User: Here is the target, the mercuric resistance operon regulatory protein from Gammaproteobacteria: MARTIGKLARELGINVETVRFYERRGLIEQPPKPLSGYRVYPEETLNRIRFIKRAQELGFTLDEISGLLHLNDNPCSQVQELALGKLDSLQQKIADLRRLEVALKSVLKQCENNPDKSRCPVIDALQP

And here is the starting minibinder: SEFENFYEDVLAFLRRNFPDPEEGERAVRRAYRALRSAGVSEEEGLAVLEDILDALLDAVERQ

The predicted pose of the binder on its target:
Amino acid sequence: MARTIGKLARELGINVETVRFYERRGLIEQPPKPLSGYRVYPEETLNRIRFIKRAQELGFTLDEISGLLHLNDNPCSQVQELALGKLDSLQQKIADLRRLEVALKSVLKQCENNPDKSRCPVIDALQP
Amino acid sequence: SEFENFYEDVLAFLRRNFPDPEEGERAVRRAYRALRSAGVSEEEGLAVLEDILDALLDAVERQ
């Protein structure tokens, strides 16, 4: 069964208008409308939207994501500087997430090692 | 079936994007029942529903 826009949206857990939004932004290609029948969305489009959603969760803007997708579509030496910049931005975001991970683990360890369990700083901060 | 699933997607779109979707929903339901009654193929039914959805999406974008 060929994939309609409806099936694509259901498989991704998004609305059809969100798919249209990605098309309008140039993040995905809208398939041609045949003279007879309906637009068929290939597996490539499904995977591209999954990438877009994961990148947004990591804090990338849609403009940054568009740049990353452009590199994949046009892999030539002329885009090398753009690719290095995107990689640096990604590495910085990974470093920031690692720092947060360390901080959270440290706080949780302090709670585990606290001889007064009624005074865990994390738990106290979460109390109303 | 995908024909029925897509029909439900069009109804859900109307509910999400129009403040008074009742007339549009009745029209889509009427069209769906007519297509089922005429015995159109799943491909032909999907093509009609896509045309309807395209028109609705364009209408929302213009507003």

Where do they meet?

Advisor: The binder's first and third helices cover a site rich in positive charge, including the target's K7, R10, R20, R24, K33 and R39. Nonpolar contact comes from the target's I5, V16 and Y38. All structures and binding effects here are computed predictions, not experimental findings.

User: True or false: E to I at position 42 changes binding very little.

Advisor: False; predicted binding deteriorates sharply, and no reliable complex emerges. The binder's E42, in the third helix, has no lasting contact with the target, so the contacts don't explain this.

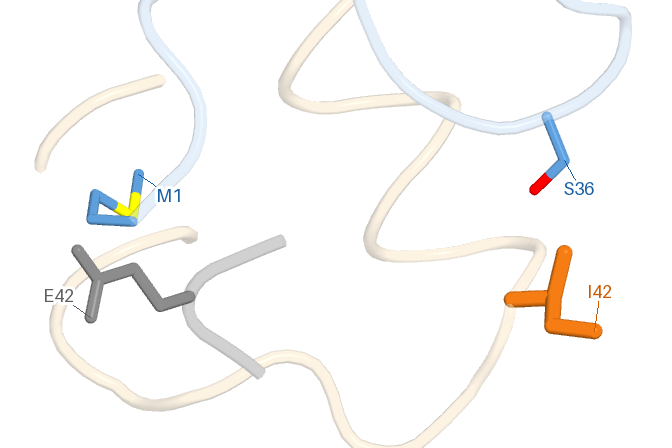
E to I at 42 overlaid on the starting pose near the target's M1 and S36, with the old side chain gray, the new one orange and target residues blue. Throughout, dashed lines are the polar contacts of just the one model drawn; only those that persist from model to model count as bonds in the text.

User: Does the binder bind better with E to I at position 50?

Advisor: No, it is predicted to bind far worse, with no dependable docking. The binder's E50 pairs with the target's K33, rests against Y38 and R39, and hydrogen-bonds to the R39 backbone. Isoleucine can supply neither the charge nor that bond, which probably accounts for the loss.

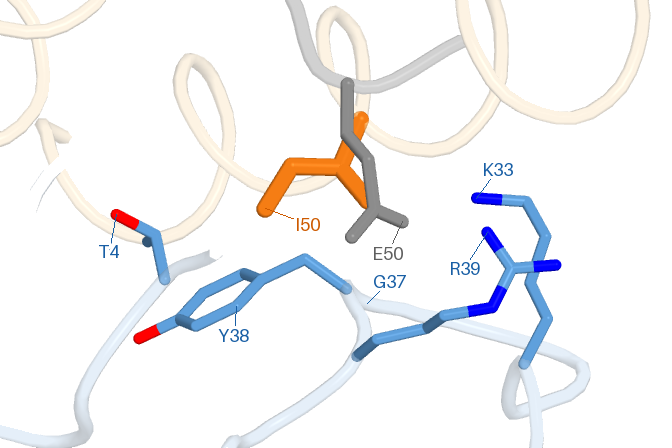
E to I at 50 overlaid on the starting pose, near the target's K33, Y38 and R39.

User: Briefly: N to L at position 5 and binding?

Advisor: Improves it, in the model. The binder's N5, in the first helix, only grazes the target's R10, whereas leucine settles against it, plausibly along the arginine's hydrocarbon stem. This variant becomes the current lead.

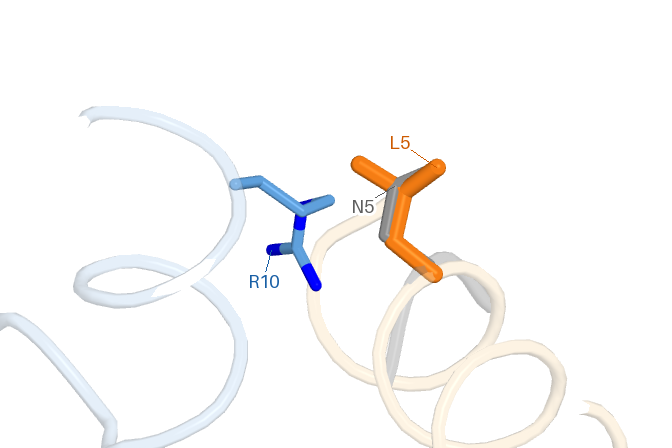
N to L at 5, beside the target's R10.

User: Could you let me know whether L to F at position 46 is likely to hurt the interaction?

Advisor: Yes, it likely hurts. Phenylalanine keeps leucine's contacts with the target's T4 and Y38 and adds M1. However, the binder's D9 no longer lies against R10, nor its F13 against V16, so the larger ring may shift the first helix.

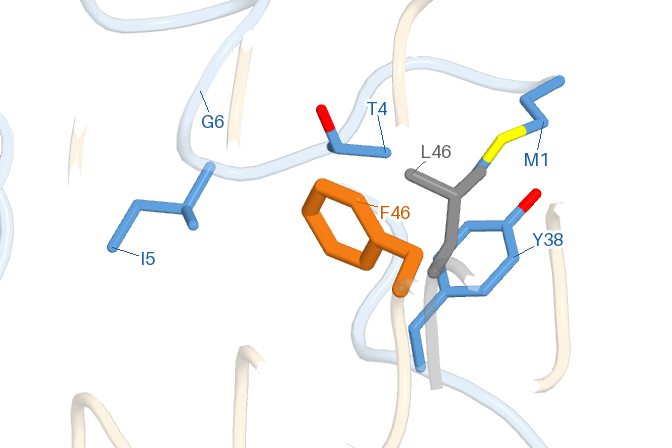
L to F at 46, with the target's M1, T4 and Y38.

User: Before I order L to I at position 57, does it hurt binding?

Advisor: Yes, predicted binding suffers. The binder's L57 touches the target's E17 and R20; isoleucine retains only R20. The binder's F13 and L53 also lose V16, and D58 loses its salt bridge to R20. Branching nearer the backbone seems to unsettle this patch.

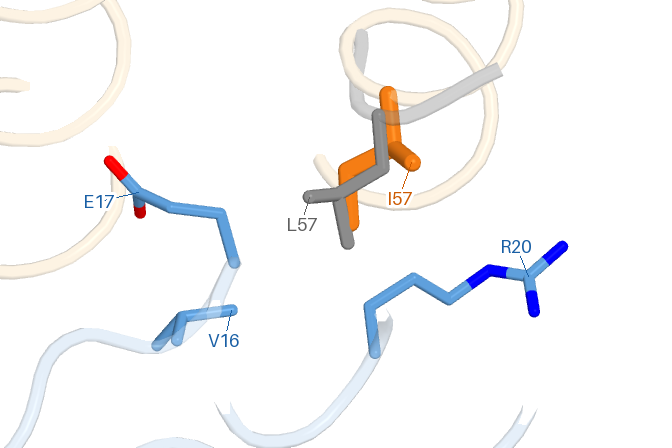
L to I at 57, with the target's V16, E17 and R20.

User: True or false: compared with the current lead, L to Y at position 53 changes binding very little.

Advisor: False; modelled binding falls steeply, leaving the pose uncertain. The binder's L53 sits against the target's V16, a nonpolar spot that may poorly accommodate a larger ring with a hydroxyl.

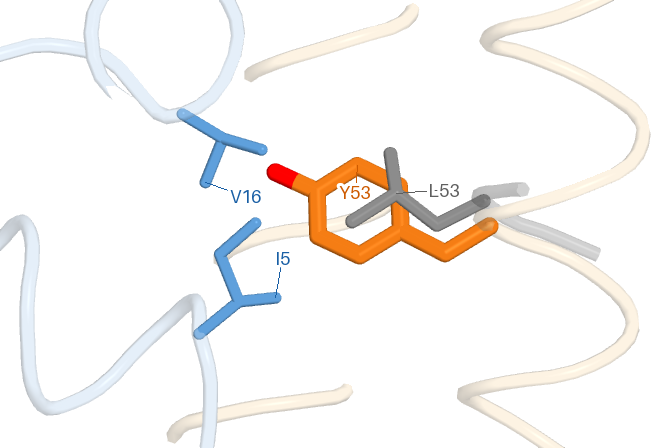
L to Y at 53, near the target's I5 and V16.

User: Is binding better with F to A at position 6 plus E to D at position 43?

Advisor: No, it is predicted to be worse. Alanine gives up the contact of the binder's F6 with the target's I5 and G6, while D43 hydrogen-bonds to Y38 where E43 leaned on it. Other contacts rearrange, with the target's K33 switching from the binder's E50 to D54. Losing the ring is a plausible cause, but neither replacement is tested alone.

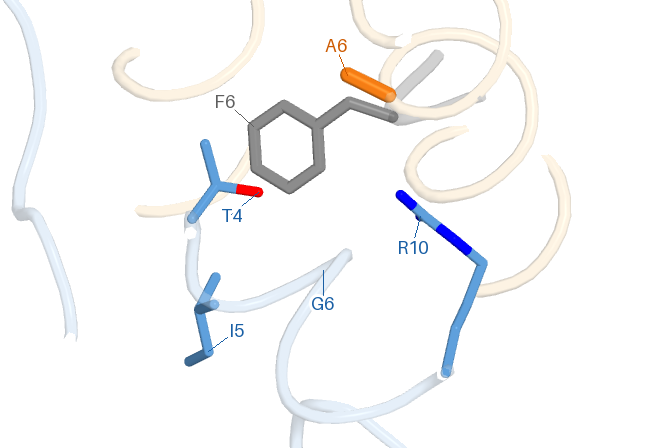
F to A at 6, with the target's T4, I5, G6 and R10.

User: Briefly: D to A at position 9?

Advisor: It greatly impairs predicted binding, and the model finds no convincing arrangement. The binder's D9 lies against the target's R10 and forms a salt bridge with it. Small, neutral alanine cannot replace that pairing, which looks important.

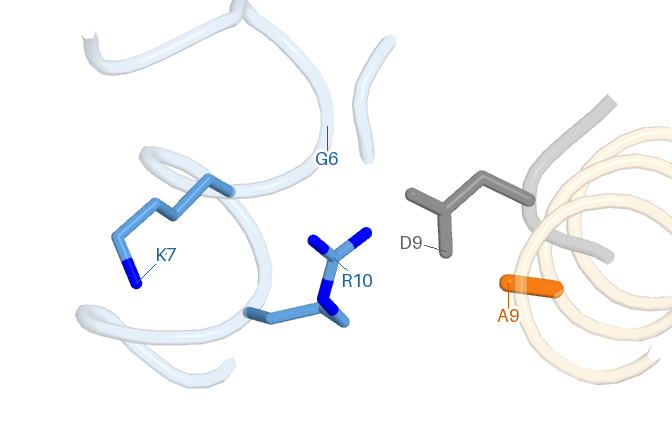
D to A at 9 overlaid on the lead's pose, near the target's G6, K7 and R10.

User: Is E to T at position 2, with A to T at position 47, likely to hurt?

Advisor: Yes, it likely hurts badly; no trustworthy pose results. The binder's E2 hydrogen-bonds to the target's T4 and pairs with R10, while A47 sits against G37. Threonine removes the charge at 2 and may crowd 47, but the effects cannot be separated.

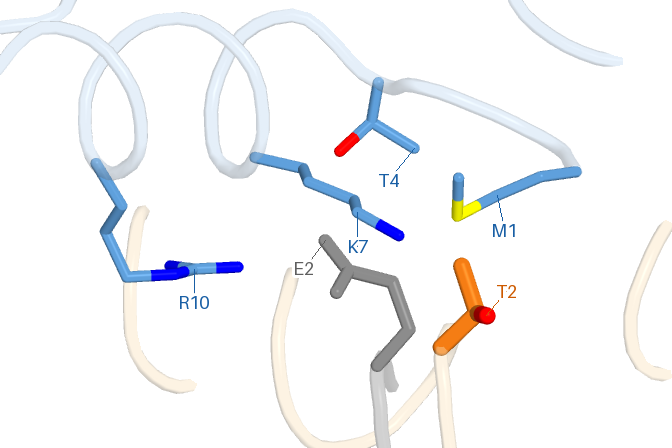
E to T at 2, near the target's T4, K7 and R10.

User: Before I order D to H at position 54 with D to I at position 58, does binding suffer?

Advisor: Yes, severely in the prediction, with no settled docking. The binder's D54 forms salt bridges with the target's R20 and R39, and D58 with R20 and R24. Removing both acids presumably leaves this arginine cluster short of partners.

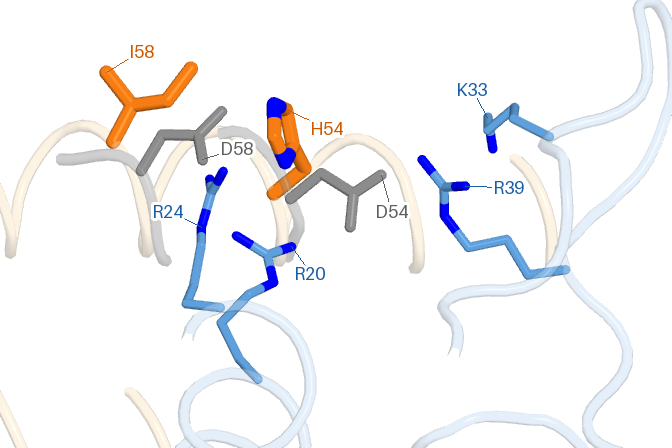
D to H at 54 and D to I at 58 overlaid on the lead's pose, near the target's R20, R24 and R39.

User: True or false: F to K at position 13 with L to G at position 53 changes binding very little.

Advisor: False; predicted binding drops heavily, and the binder's placement becomes unreliable. Its F13 and L53 both cover the target's V16, and F13 also touches E17. Lysine brings charge to a nonpolar spot, while glycine removes a side chain and can weaken a helix. Either could be responsible.

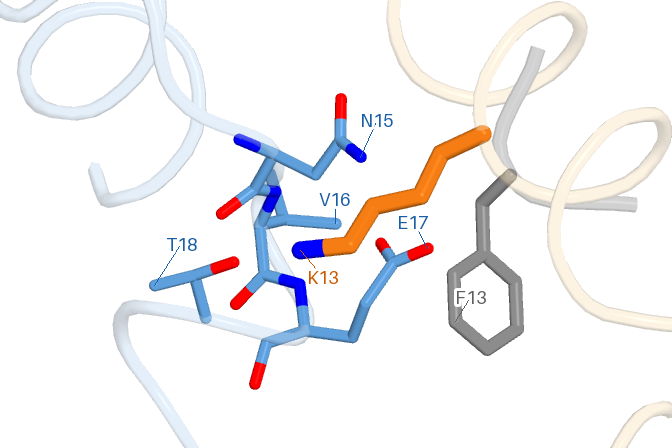
F to K at 13 overlaid on the lead's pose, near the target's V16 and E17.

User: Does it bind better with F to M at position 13 and S to A at position 37?

Advisor: Yes, better according to the model. Methionine keeps phenylalanine's contact with the target's V16 but drops E17. The binder's position 37, in the second helix, makes no steady target contact either way. Flexible methionine may fit better, or alanine may stabilize its helix; the contacts don't settle it. Both replacements join L5 in the current lead.

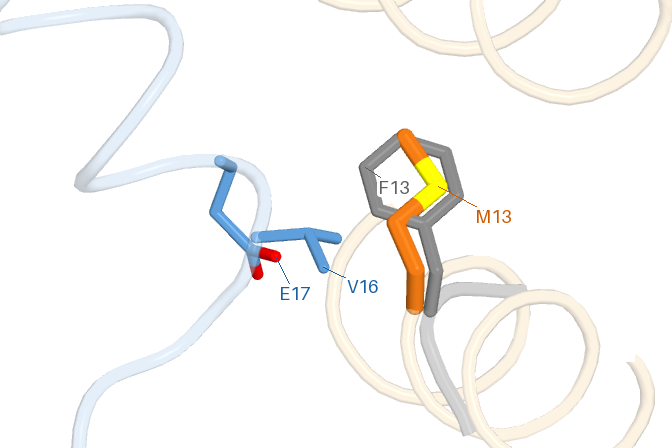
F to M at 13, with the target's V16 and E17.

User: Briefly: F to K at position 6 with L to R at position 46?

Advisor: Predicted binding is much impaired, with no credible complex. The binder's F6 covers the target's I5 and G6, and L46 meets T4 and Y38. The pair puts positive charges into these snug contacts on an already positive site, probably a poor match.

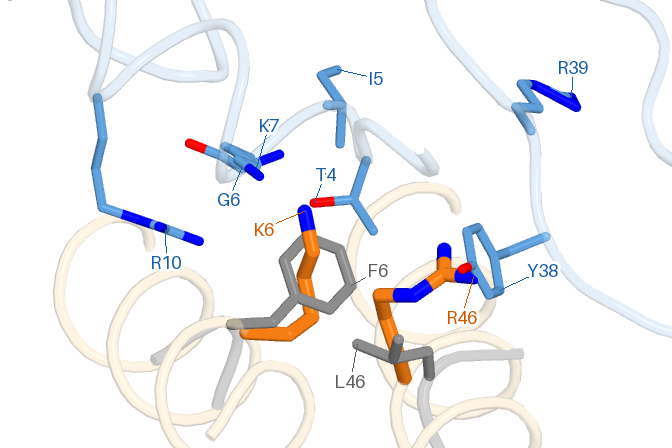
F to K at 6 and L to R at 46 overlaid on the lead's pose, near the target's T4, I5, G6 and Y38.

User: Could you tell me whether E to D at position 50, with L to Y at position 53, is likely to hurt?

Advisor: Yes, it likely hurts a great deal. The shorter D50 keeps the links to the target's K33, Y38 and R39 backbone, but no longer nestles against R39. Y53 touches I5 as well as V16. Tyrosine also fares badly alone, making it a suspect despite the added contact.

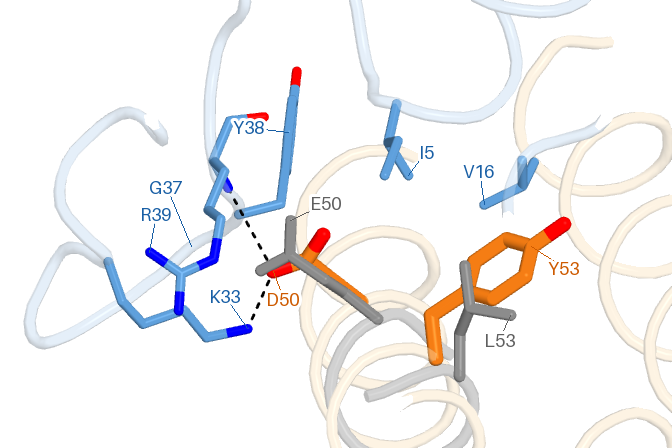
E to D at 50 and L to Y at 53, with the target's I5, V16, K33, Y38 and R39.

User: Before E to Q at position 2 goes on the order sheet, does it hurt binding?

Advisor: Yes, modelled binding suffers greatly. Glutamine trades the hydrogen bond to the target's T4 and the salt bridge to R10 for a hydrogen bond to the A2 backbone. The binder's D9 also stops resting on R10. Since the side chains are similar in size, charge is probably what matters.

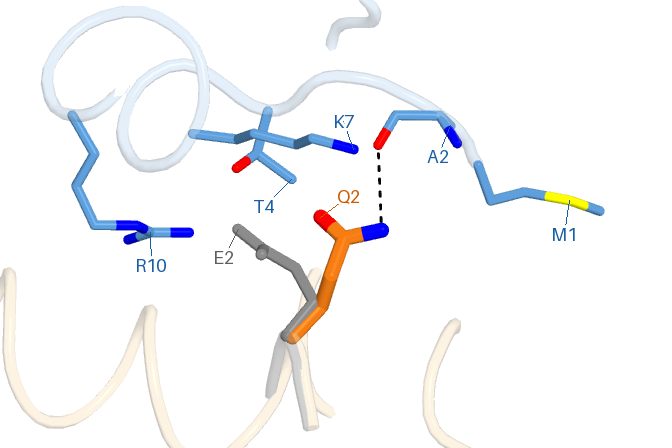
E to Q at 2, with the target's A2, T4 and R10.

User: True or false: L to Y at position 46 with L to I at position 53 changes binding very little.

Advisor: False; predicted binding deteriorates substantially. Like phenylalanine, Y46 adds the target's M1 to T4 and Y38, and the binder's D9 again loses its close fit against R10. I53 only brushes I5 and V16, where leucine sat firmly on V16. Both replacements may contribute.

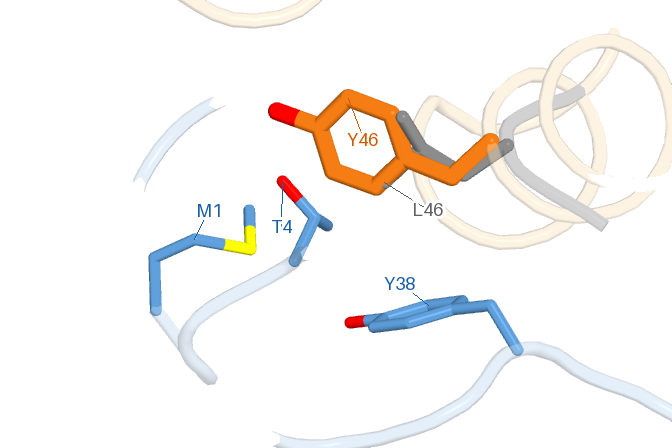
L to Y at 46, with the target's M1, T4 and Y38.

User: Does it bind better with E to M at position 50 and L to Q at position 57?

Advisor: No, far worse in the prediction, without a reliable pose. Methionine cannot reproduce glutamate's polar links to the target's K33 and R39, and glutamine is a polar substitute for the leucine against E17 and R20. This fits the earlier losses at both positions without singling out either.

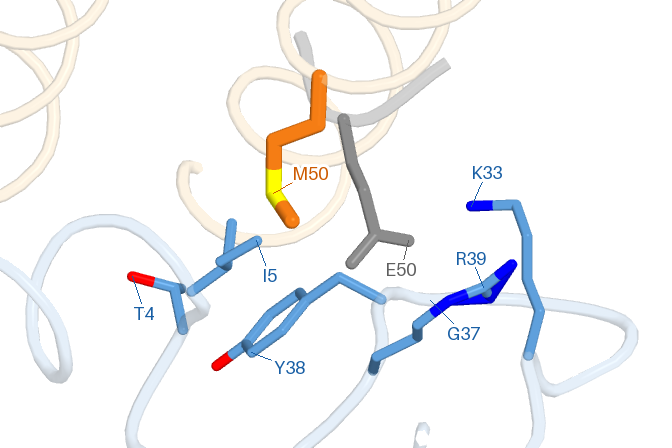
E to M at 50 overlaid on the lead's pose, near the target's K33, Y38 and R39.

User: Which design comes out best?

Advisor: The one with L5, M13 and A37, which has a confidently modelled interface and is predicted to bind far better than the start: SEFELFYEDVLAMLRRNFPDPEEGERAVRRAYRALRAAGVSEEEGLAVLEDILDALLDAVERQ

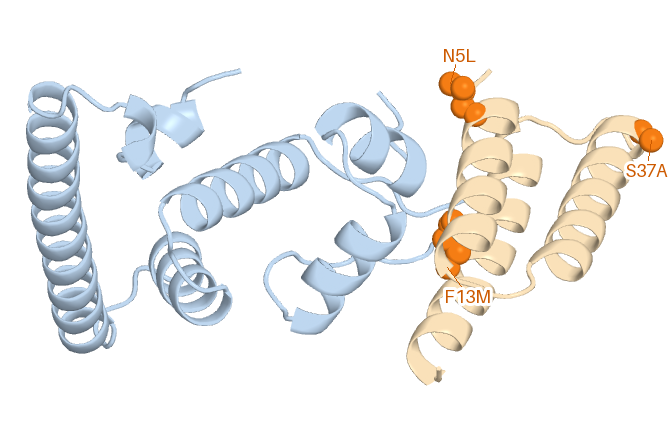
The final complex, with the target pale blue, the binder pale orange and side chains that differ from the start as orange spheres.

User: What does this target want from a binder?

Advisor: The predictions favor acids facing its positive residues: the binder's E2 and D9 at the target's R10, E50 at K33 and the R39 backbone, and D54 and D58, tested only together, at R20, R24 and R39.

They also favor well-fitted nonpolar side chains: the binder's L5 against the target's R10, F6 over I5 and G6, L46 at T4 and Y38, L53 and M13 over V16, and L57 beside E17 and R20. M13 improves predicted binding in company with A37, so their shares are unknown.

They disfavor neutralizing those acids, putting positive charge into the nonpolar contacts, and exchanging the leucines at 46, 53 and 57 for rings or isoleucine. The binder's E42 also appears worth keeping, though it makes no steady contact with the target.